Fitting a two-helix minibinder to ribosomal protein bL12

The surface this binder covers on bL12, a large ribosomal subunit protein from the Terrabacteria group, has two parts. Near the target's N-terminus, helices display leucine, isoleucine and valine side chains. In its C-terminal region, small hydrophobic patches lie among lysines and glutamines.

Target: MAITKDDIIKALEDMKLAELNELVKAIEDHFEVVAAAAVAAPAADGGATTGALTEVDVVLTDAGQSKVAVIKLVGQLTGKGLMDAKAVVEKLPAIIKAKVKPEEGEEIKGQLVAAGATVELK

Starting 70-residue binder: SDPELAELEREFARAMRRYRAALLAAIMFILNNPPGSGGFRRRLRRHLRVVRAHARVANVVEELIREARN

A model of the two together, with the target as the first chain:
């Protein structure tokens, strides 16, 4: 019996959040791919600036359709309470993190974009 | 309130679908590319970065649902 793509899809659909989290950790451990942003030293598109990449600001420009999730993430990223984070999201564009490494900036952008937000790295 | 909880539950369903989809893409990448192939770890890390972004959203929305039920 061969494992098909459909078998994998069904397995993933049967998994709850905690089980998916465990699977991600197992993949990272097995392949020795620590996905912490600081581990990613290879520049995918940074020609002349590969090893001397400038720091970036993570700027939230639009909260999108899932404002509650964006507000929660902003609070976690900035250390603010939900009310303060809501105020930030209501007064866009806003810098969420300043002067972070490009890899960290990309990770933060990815999280916010996954929640439906529009983000710029400047 | 019930309307806010219903919206959070819809957001959670979307986040879980995206999480599963990103994870499927990472798994298919692994199955189609030998670990010794050029740039395997770099490419896998890119997939897993997206996966972890979706995981964080799903975890945050689940927490918000838990808070709304309190």
């Amino acid at each position: 019996m061969a494992i098909t793509k459909d078998d994998i899809i069904k397995a993933l659909e049967d998994m709850k959040l905690a089980e998916l989290n465990e699977l991600v950790k197992a993949i990272e451990d097995h392949f020795e791919v620590v996905a912490a942003a600081a581990v990613a030293a290879p520049a995918a598109d940074g020609g002349a600036t590969t090893g001397a990449l400038t720091e970036v600001d993570v700027v939230l420009t639009d909260a999108g359709q899932s404002k509650v999730a964006v507000i929660k993430l902003v609070g976690q990223l900035t250390g603010k309470g939900l009310m303060d984070a809501k105020a930030v999201v209501e007064k866009l564009p806003a810098i969420i993190k300043a002067k972070v490494k490009p890899e960290e900036g990309e990770e933060i952008k990815g999280q916010l974009v996954a929640a439906g937000a529009t983000v710029e790295l400047k | 309130s019930d309307p806010e909880l219903a919206e959070l539950e819809r957001e959670f369903a979307r986040a879980m679908r995206r999480y599963r989809a990103a994870l499927l893409a990472a798994i298919m990448f692994i199955l189609n590319n030998p670990p010794g192939s050029g740039g395997f770890r770099r490419r896998l890390r890119r997939h897993l970065r997206v996966v972890r972004a979706h995981a964080r959203v799903a975890n945050v929305v689940e927490e918000l649902i838990r808070e709304a039920r309190n």

Nothing here was tested at the bench: structures and binding effects alike are model predictions. Each mutant is built on and compared with the template, the best design so far. Replacements are always in the binder, and the residues they touch belong to the target.

Problem: In helix 2, R56 rests on target L73 and hydrogen-bonds to Q111, while V60 touches K72. What does R56K/V60L do?

Solution: Predicted binding is essentially unchanged, so the template stays. K56 keeps the Q111 bond but leaves L73, which L60 now reaches. The two shifts may offset each other.

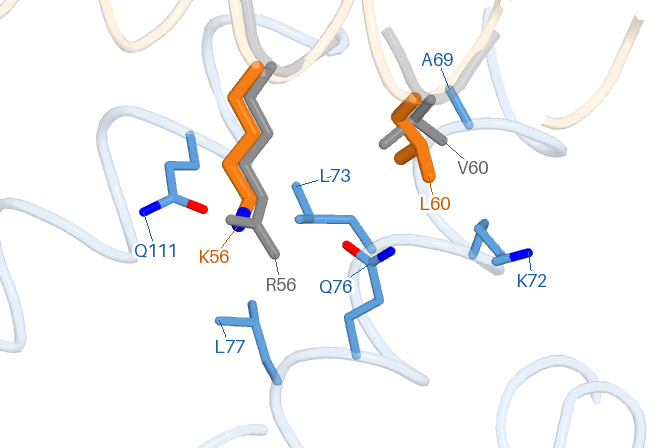
R56K and V60L near target K72, L73 and Q111, with old side chains gray, new ones orange and target residues blue. These views use one predicted model apiece and draw its polar contacts as dashes; the text counts only contacts that most of the models share.

Problem: Y19 in helix 1 lies against target L17, L20 and V24 and hydrogen-bonds to N21. I30 touches F31, R41 pairs with E32, and N59 bonds to N21. How does Y19K/I30V/R41K/N59T fare?

Solution: It ranks far lower. The model cannot place the binder with confidence, so no contacts can be read. Trading an aromatic ring for a charge among hydrophobic residues is one plausible cause.

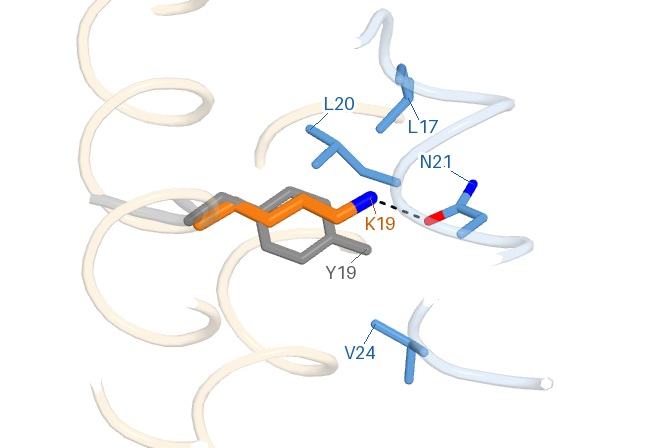
Y19K beside target L17, L20, N21 and V24.

Problem: R20 hydrogen-bonds to the backbone of target L12 and M15, and R56 meets L73 and Q111. What about R20K/R56H?

Solution: The ranking hardly moves, and the template stands. K20 bonds to the backbone of L12 and E13, while H56 keeps only a contact with Q111. Lysine can apparently substitute as a donor to backbone carbonyls.

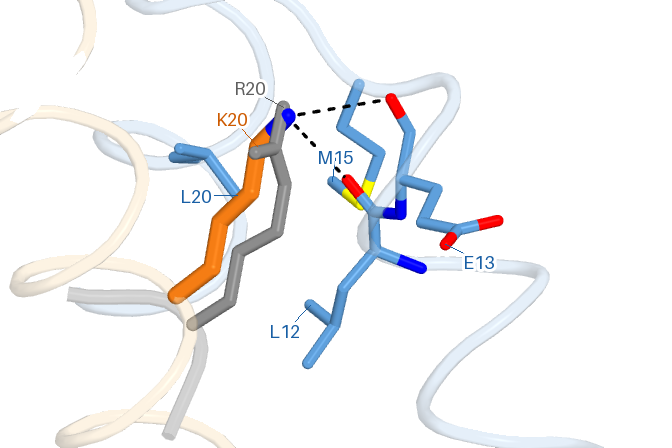
R20K with target L12, E13, M15 and L20.

Problem: R56 sits on target L73 and Q111, and L64, further along helix 2, on K72. What follows from R56K/L64A?

Solution: A predicted gain makes this the template. K56 holds both neighbors and bonds to Q76 instead of Q111, A64 still touches K72, and binder V61 reaches A69. Since R56K appeared in a neutral mutant, the smaller residue at 64 may be letting the helix settle, though neither replacement is tested alone.

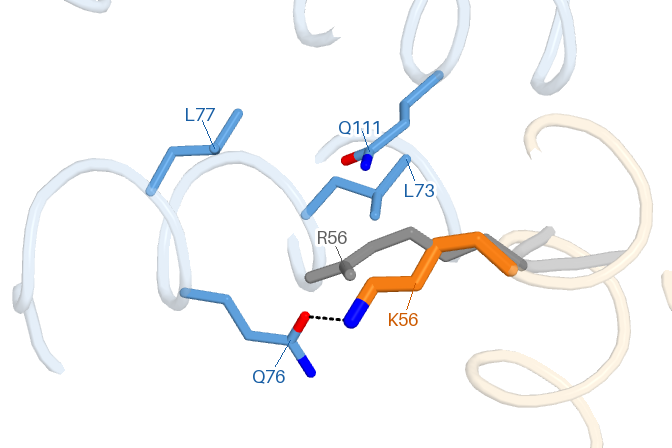
R56K among target L73, Q76, L77 and Q111.

Problem: Y19 bonds to target N21, R45 grazes V33, E63 grazes Q76, and E67 forms a salt bridge with K72. Where does Y19W/R45F/E63Y/E67D land?

Solution: Far below the template. D67 keeps the salt bridge, but F45 and Y63 find little to hold. W19 loses the tyrosine's hydrogen bonds and its V24 contact, and binder N59 and E62 leave L17. The larger ring may fit this site poorly.

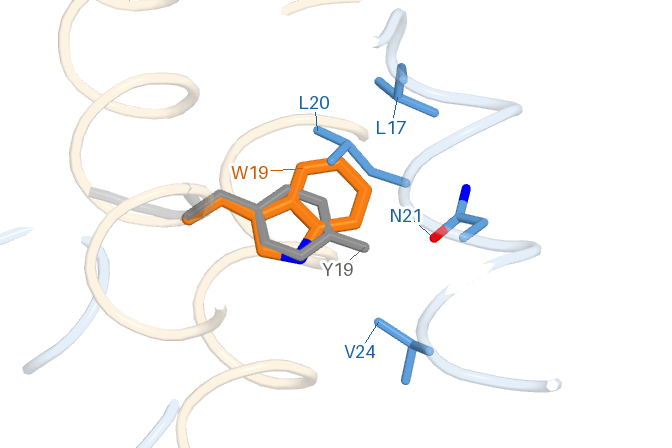
Y19W against target L17, L20, N21 and V24.

Problem: V50 has no lasting contact with the target, and V60 touches K72. Does V50I/V60L change anything?

Solution: Predicted binding improves, and both replacements are carried forward. L60 spans K72 and L73, and binder E63 gains a salt bridge to K72, while I50 stays clear of the target. Leucine's reach may help, but V60L was in an earlier neutral pair, so its surroundings or I50 probably matter too.

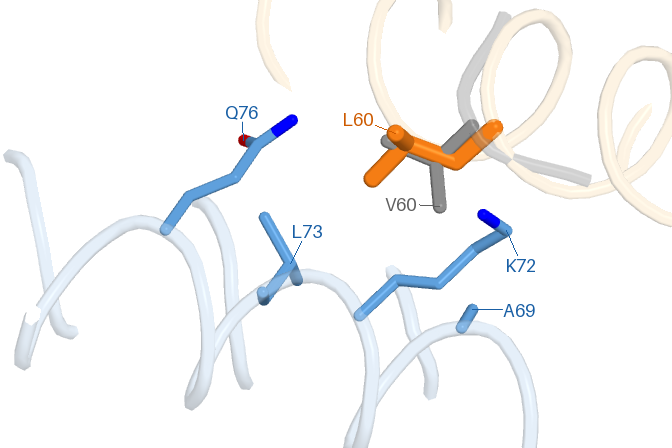
V60L near target A69, K72, L73 and Q76.

Problem: In the template, R14 of helix 1 hydrogen-bonds to target S66 and the Q65 backbone, and A58 brushes L17. How does R14K/A58L compare?

Solution: It is less likely to bind, by the model. K14 loses both bonds and L58 gains no real grip, while binder F12 and N59 slip off L17. Arginine's longer, branched tip may suit this loop better.

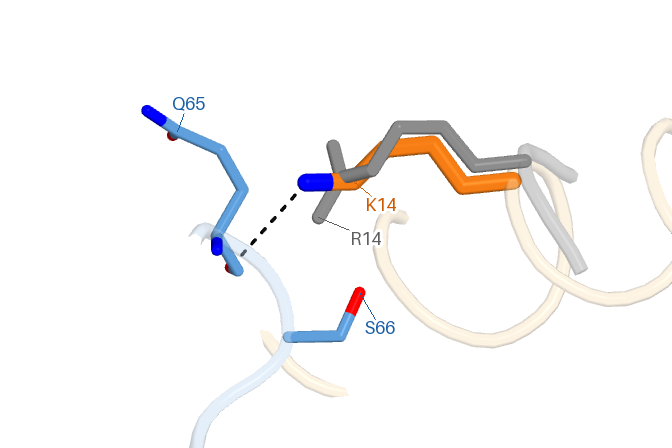
R14K beside target Q65 and S66.

Problem: R49 of helix 2 forms a salt bridge with target E107, and A64 touches K72. What happens with R49A/A64L?

Solution: The predicted loss is large. A49 cannot replace the charge pair. L64 adds a contact with V68, yet binder R14 loses its bonds and K56 leaves L73, suggesting that the extra bulk shifts the fit.

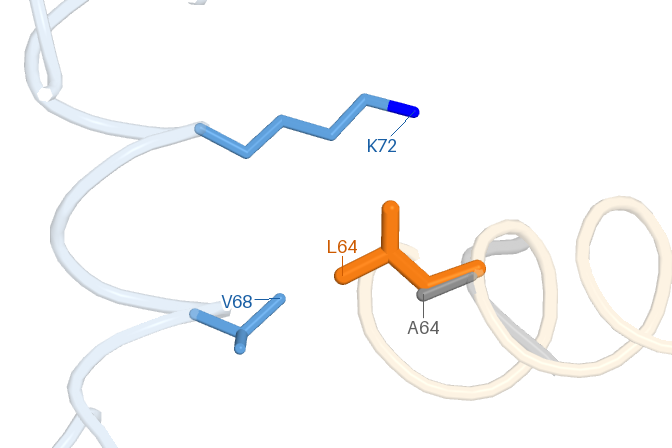
A64L next to target V68 and K72.

Problem: P3 lies away from the target, R14 bonds to the Q65–S66 loop, L24 nestles among K5, I8, I9 and L12, and E62 rests on L17. What is the effect of P3E/R14I/L24F/E62A?

Solution: This mutant ranks lower. E3 stays out of contact and F24 keeps the same neighbors, but I14 lets go of the loop and A62 only skims L17. Those lost interactions are the likelier cost.

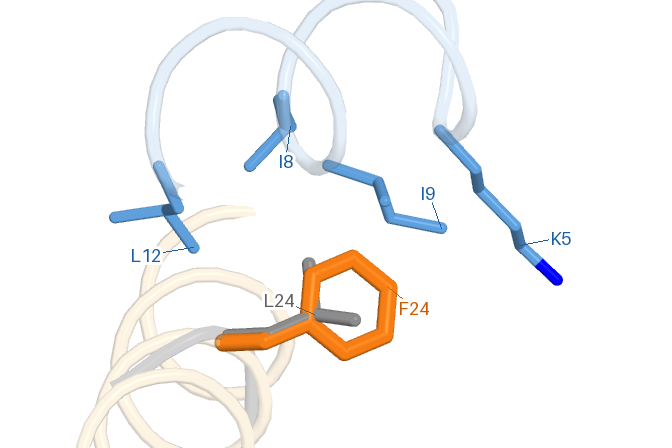
L24F among target K5, I8, I9 and L12.

Problem: P3 is free, R14 holds the target loop, L60 covers K72 and L73, and A64 meets K72. How does P3E/R14I/L60I/A64L do?

Solution: It is predicted to destabilize the complex greatly. I14 again loses the loop, I60 keeps both partners, and L64 touches V68 instead of K72. Both mutants restoring leucine at 64 fall sharply, hinting that room there is limited.

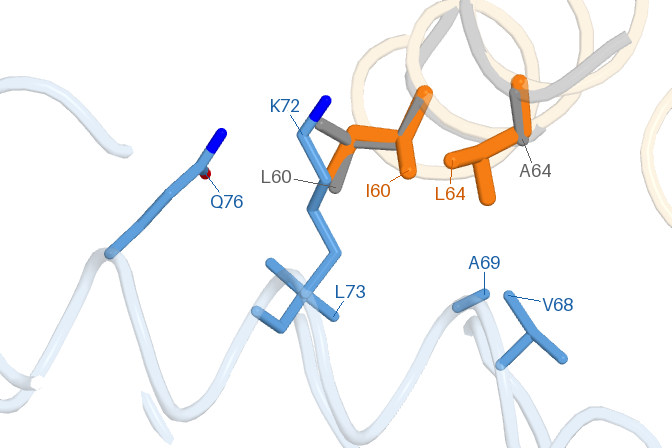
L60I and A64L near target V68, K72 and L73.

Problem: M16 in helix 1 contacts target L17 and L20, while K56 lies on L73 and Q111 and bonds to Q76. What comes of M16I/K56V?

Solution: Predicted binding is reduced. I16 retains both leucines, but V56 scarcely reaches its neighbors and cannot bond to Q76. Both new residues also branch close to the backbone, which helices tend to disfavor.

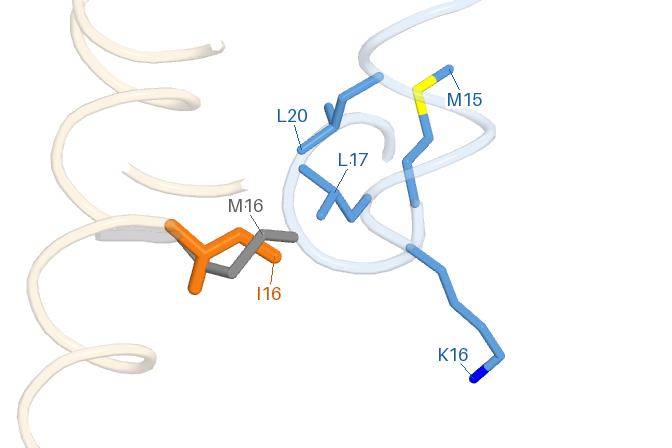
M16I with target M15, K16, L17 and L20.

Problem: M16 rests on target L17 and L20, and L60 on K72 and L73. What does the model make of M16Y/L60S?

Solution: It ranks the mutant much lower. Y16 bonds to the M15 backbone but leaves L17, and binder R20 loses its backbone bonds. S60 gives up nearly all of the leucine's contact. Both sites seem to prefer nonpolar chains.

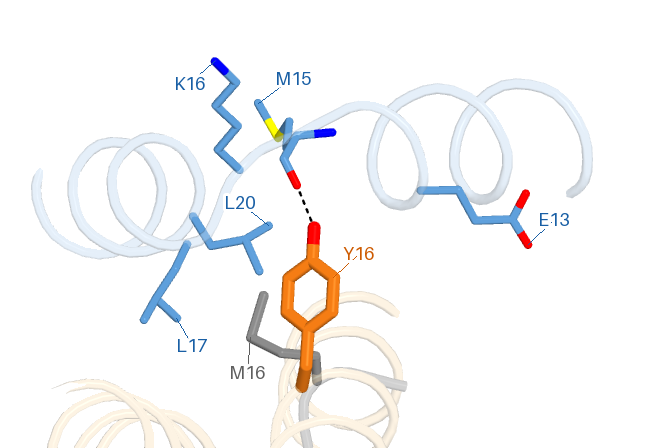
M16Y near target M15, L17 and L20.

Problem: L24 and I27 share target I8 and L12, H54 touches A114, and N59 bonds to N21. Where does L24F/I27W/H54V/N59I rank?

Solution: Far lower. F24 and V54 keep their partners and W27 adds L23, but I59 cannot bond to N21, and binder F12 loses L17. Two large rings on neighboring helical turns may also crowd the interface.

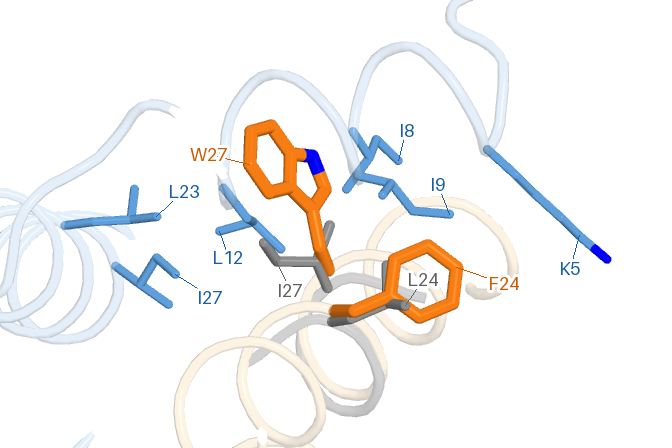
L24F and I27W against target I8, I9, L12 and L23.

Problem: E11 touches target S66 and V68, R14 and R20 bond to the target backbone, and R52 pairs with E28. What results from E11A/R14K/R20Q/R52E?

Solution: A large predicted loss. A11 and K14 make only glancing contact, and Q20 keeps the bond to L12 but not M15. E52 puts a negative charge beside E28, probably turning attraction into repulsion.

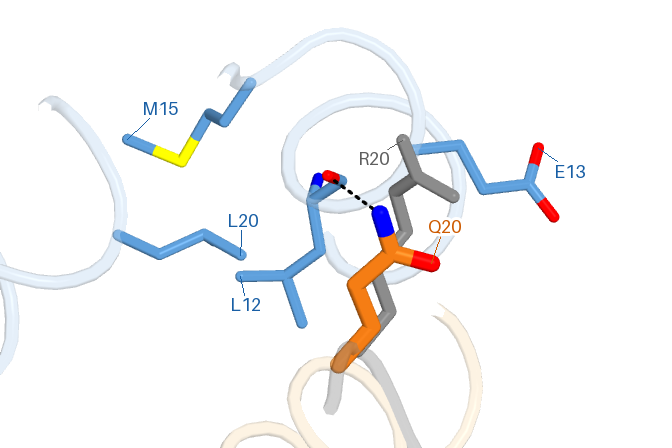
R20Q beside target L12, E13, M15 and L20.

Problem: L8 contacts target V68, I30 contacts F31, R45 skims the region around V33, and K56 bonds to Q76. How does L8N/I30W/R45M/K56M perform?

Solution: Predicted binding drops steeply. M45 settles on V33, V34 and A35, and W30 stays on F31. However, N8 nearly leaves V68, M56 lacks the Q76 bond, and binder E63 loses its salt bridge. The added hydrophobic contact apparently cannot compensate.

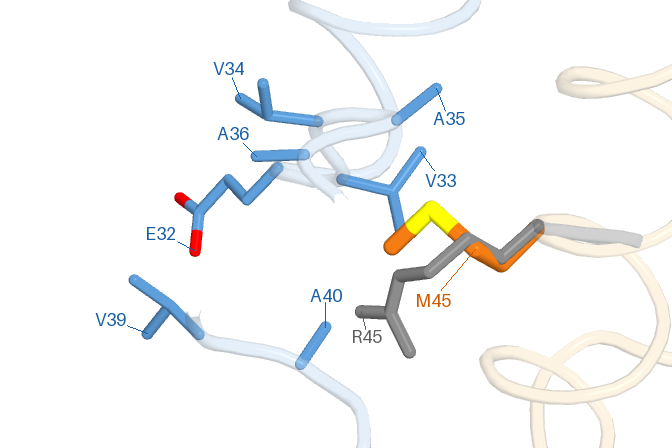
R45M along target E32, V33, V34 and A35.

Problem: In helix 1, P3 and A26 make no stable target contact, while L8 touches V68 and I30 touches F31. What does P3E/L8I/A26L/I30V bring?

Solution: It ranks higher and becomes the template. L26 now reaches target I27 and V30 keeps F31, while I8 only brushes V68 and E3 remains free. Extending the hydrophobic face at 26 is a reasonable explanation, although the four replacements are not separated.

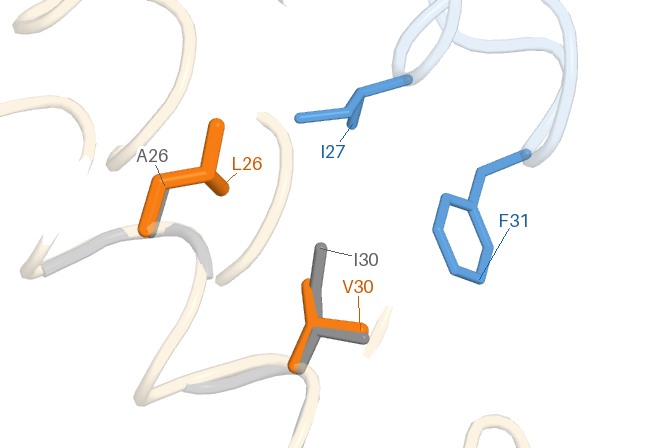
A26L and I30V beside target I27 and F31.

That mutant is the best design overall. It carries P3E/L8I/A26L/I30V/V50I/R56K/V60L/L64A and ranks far above the start, with a confidently modelled interface.

Final binder: SDEELAEIEREFARAMRRYRAALLALIMFVLNNPPGSGGFRRRLRRHLRIVRAHAKVANLVEEAIREARN

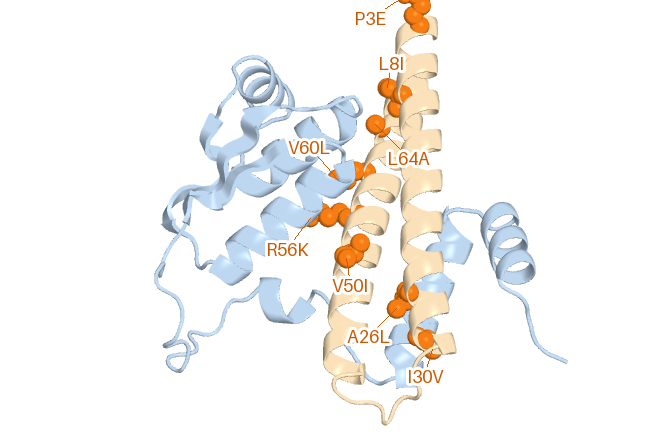
The final complex, with the target pale blue, the binder pale orange and side chains that differ from the start as orange spheres.

Against the target's N-terminal helices, the predictions favor a continuous hydrophobic face: binder M16, L23, L24, L26, I27 and V30, backed by F40, L44, L48 and V51. Tyrosine suits position 19, where it combines hydrophobic contact with hydrogen bonding to target N21, a partner it shares with binder N59. Position 20 accepts arginine or lysine for backbone bonds, and position 52 appears to need a positive charge opposite target E28.

On the C-terminal side, the predictions favor arginine at 14 for the target's Q65–S66 loop, lysine at 56 reaching Q76, leucine at 60 over K72 and L73, and a small residue at 64. Acidic residues at 63 and 67 pair with target K72. They lean against added aromatic bulk in already filled sites, shortening the long polar side chains, and placing an acid beside target E28. Because every mutant combines replacements, these preferences remain inferences.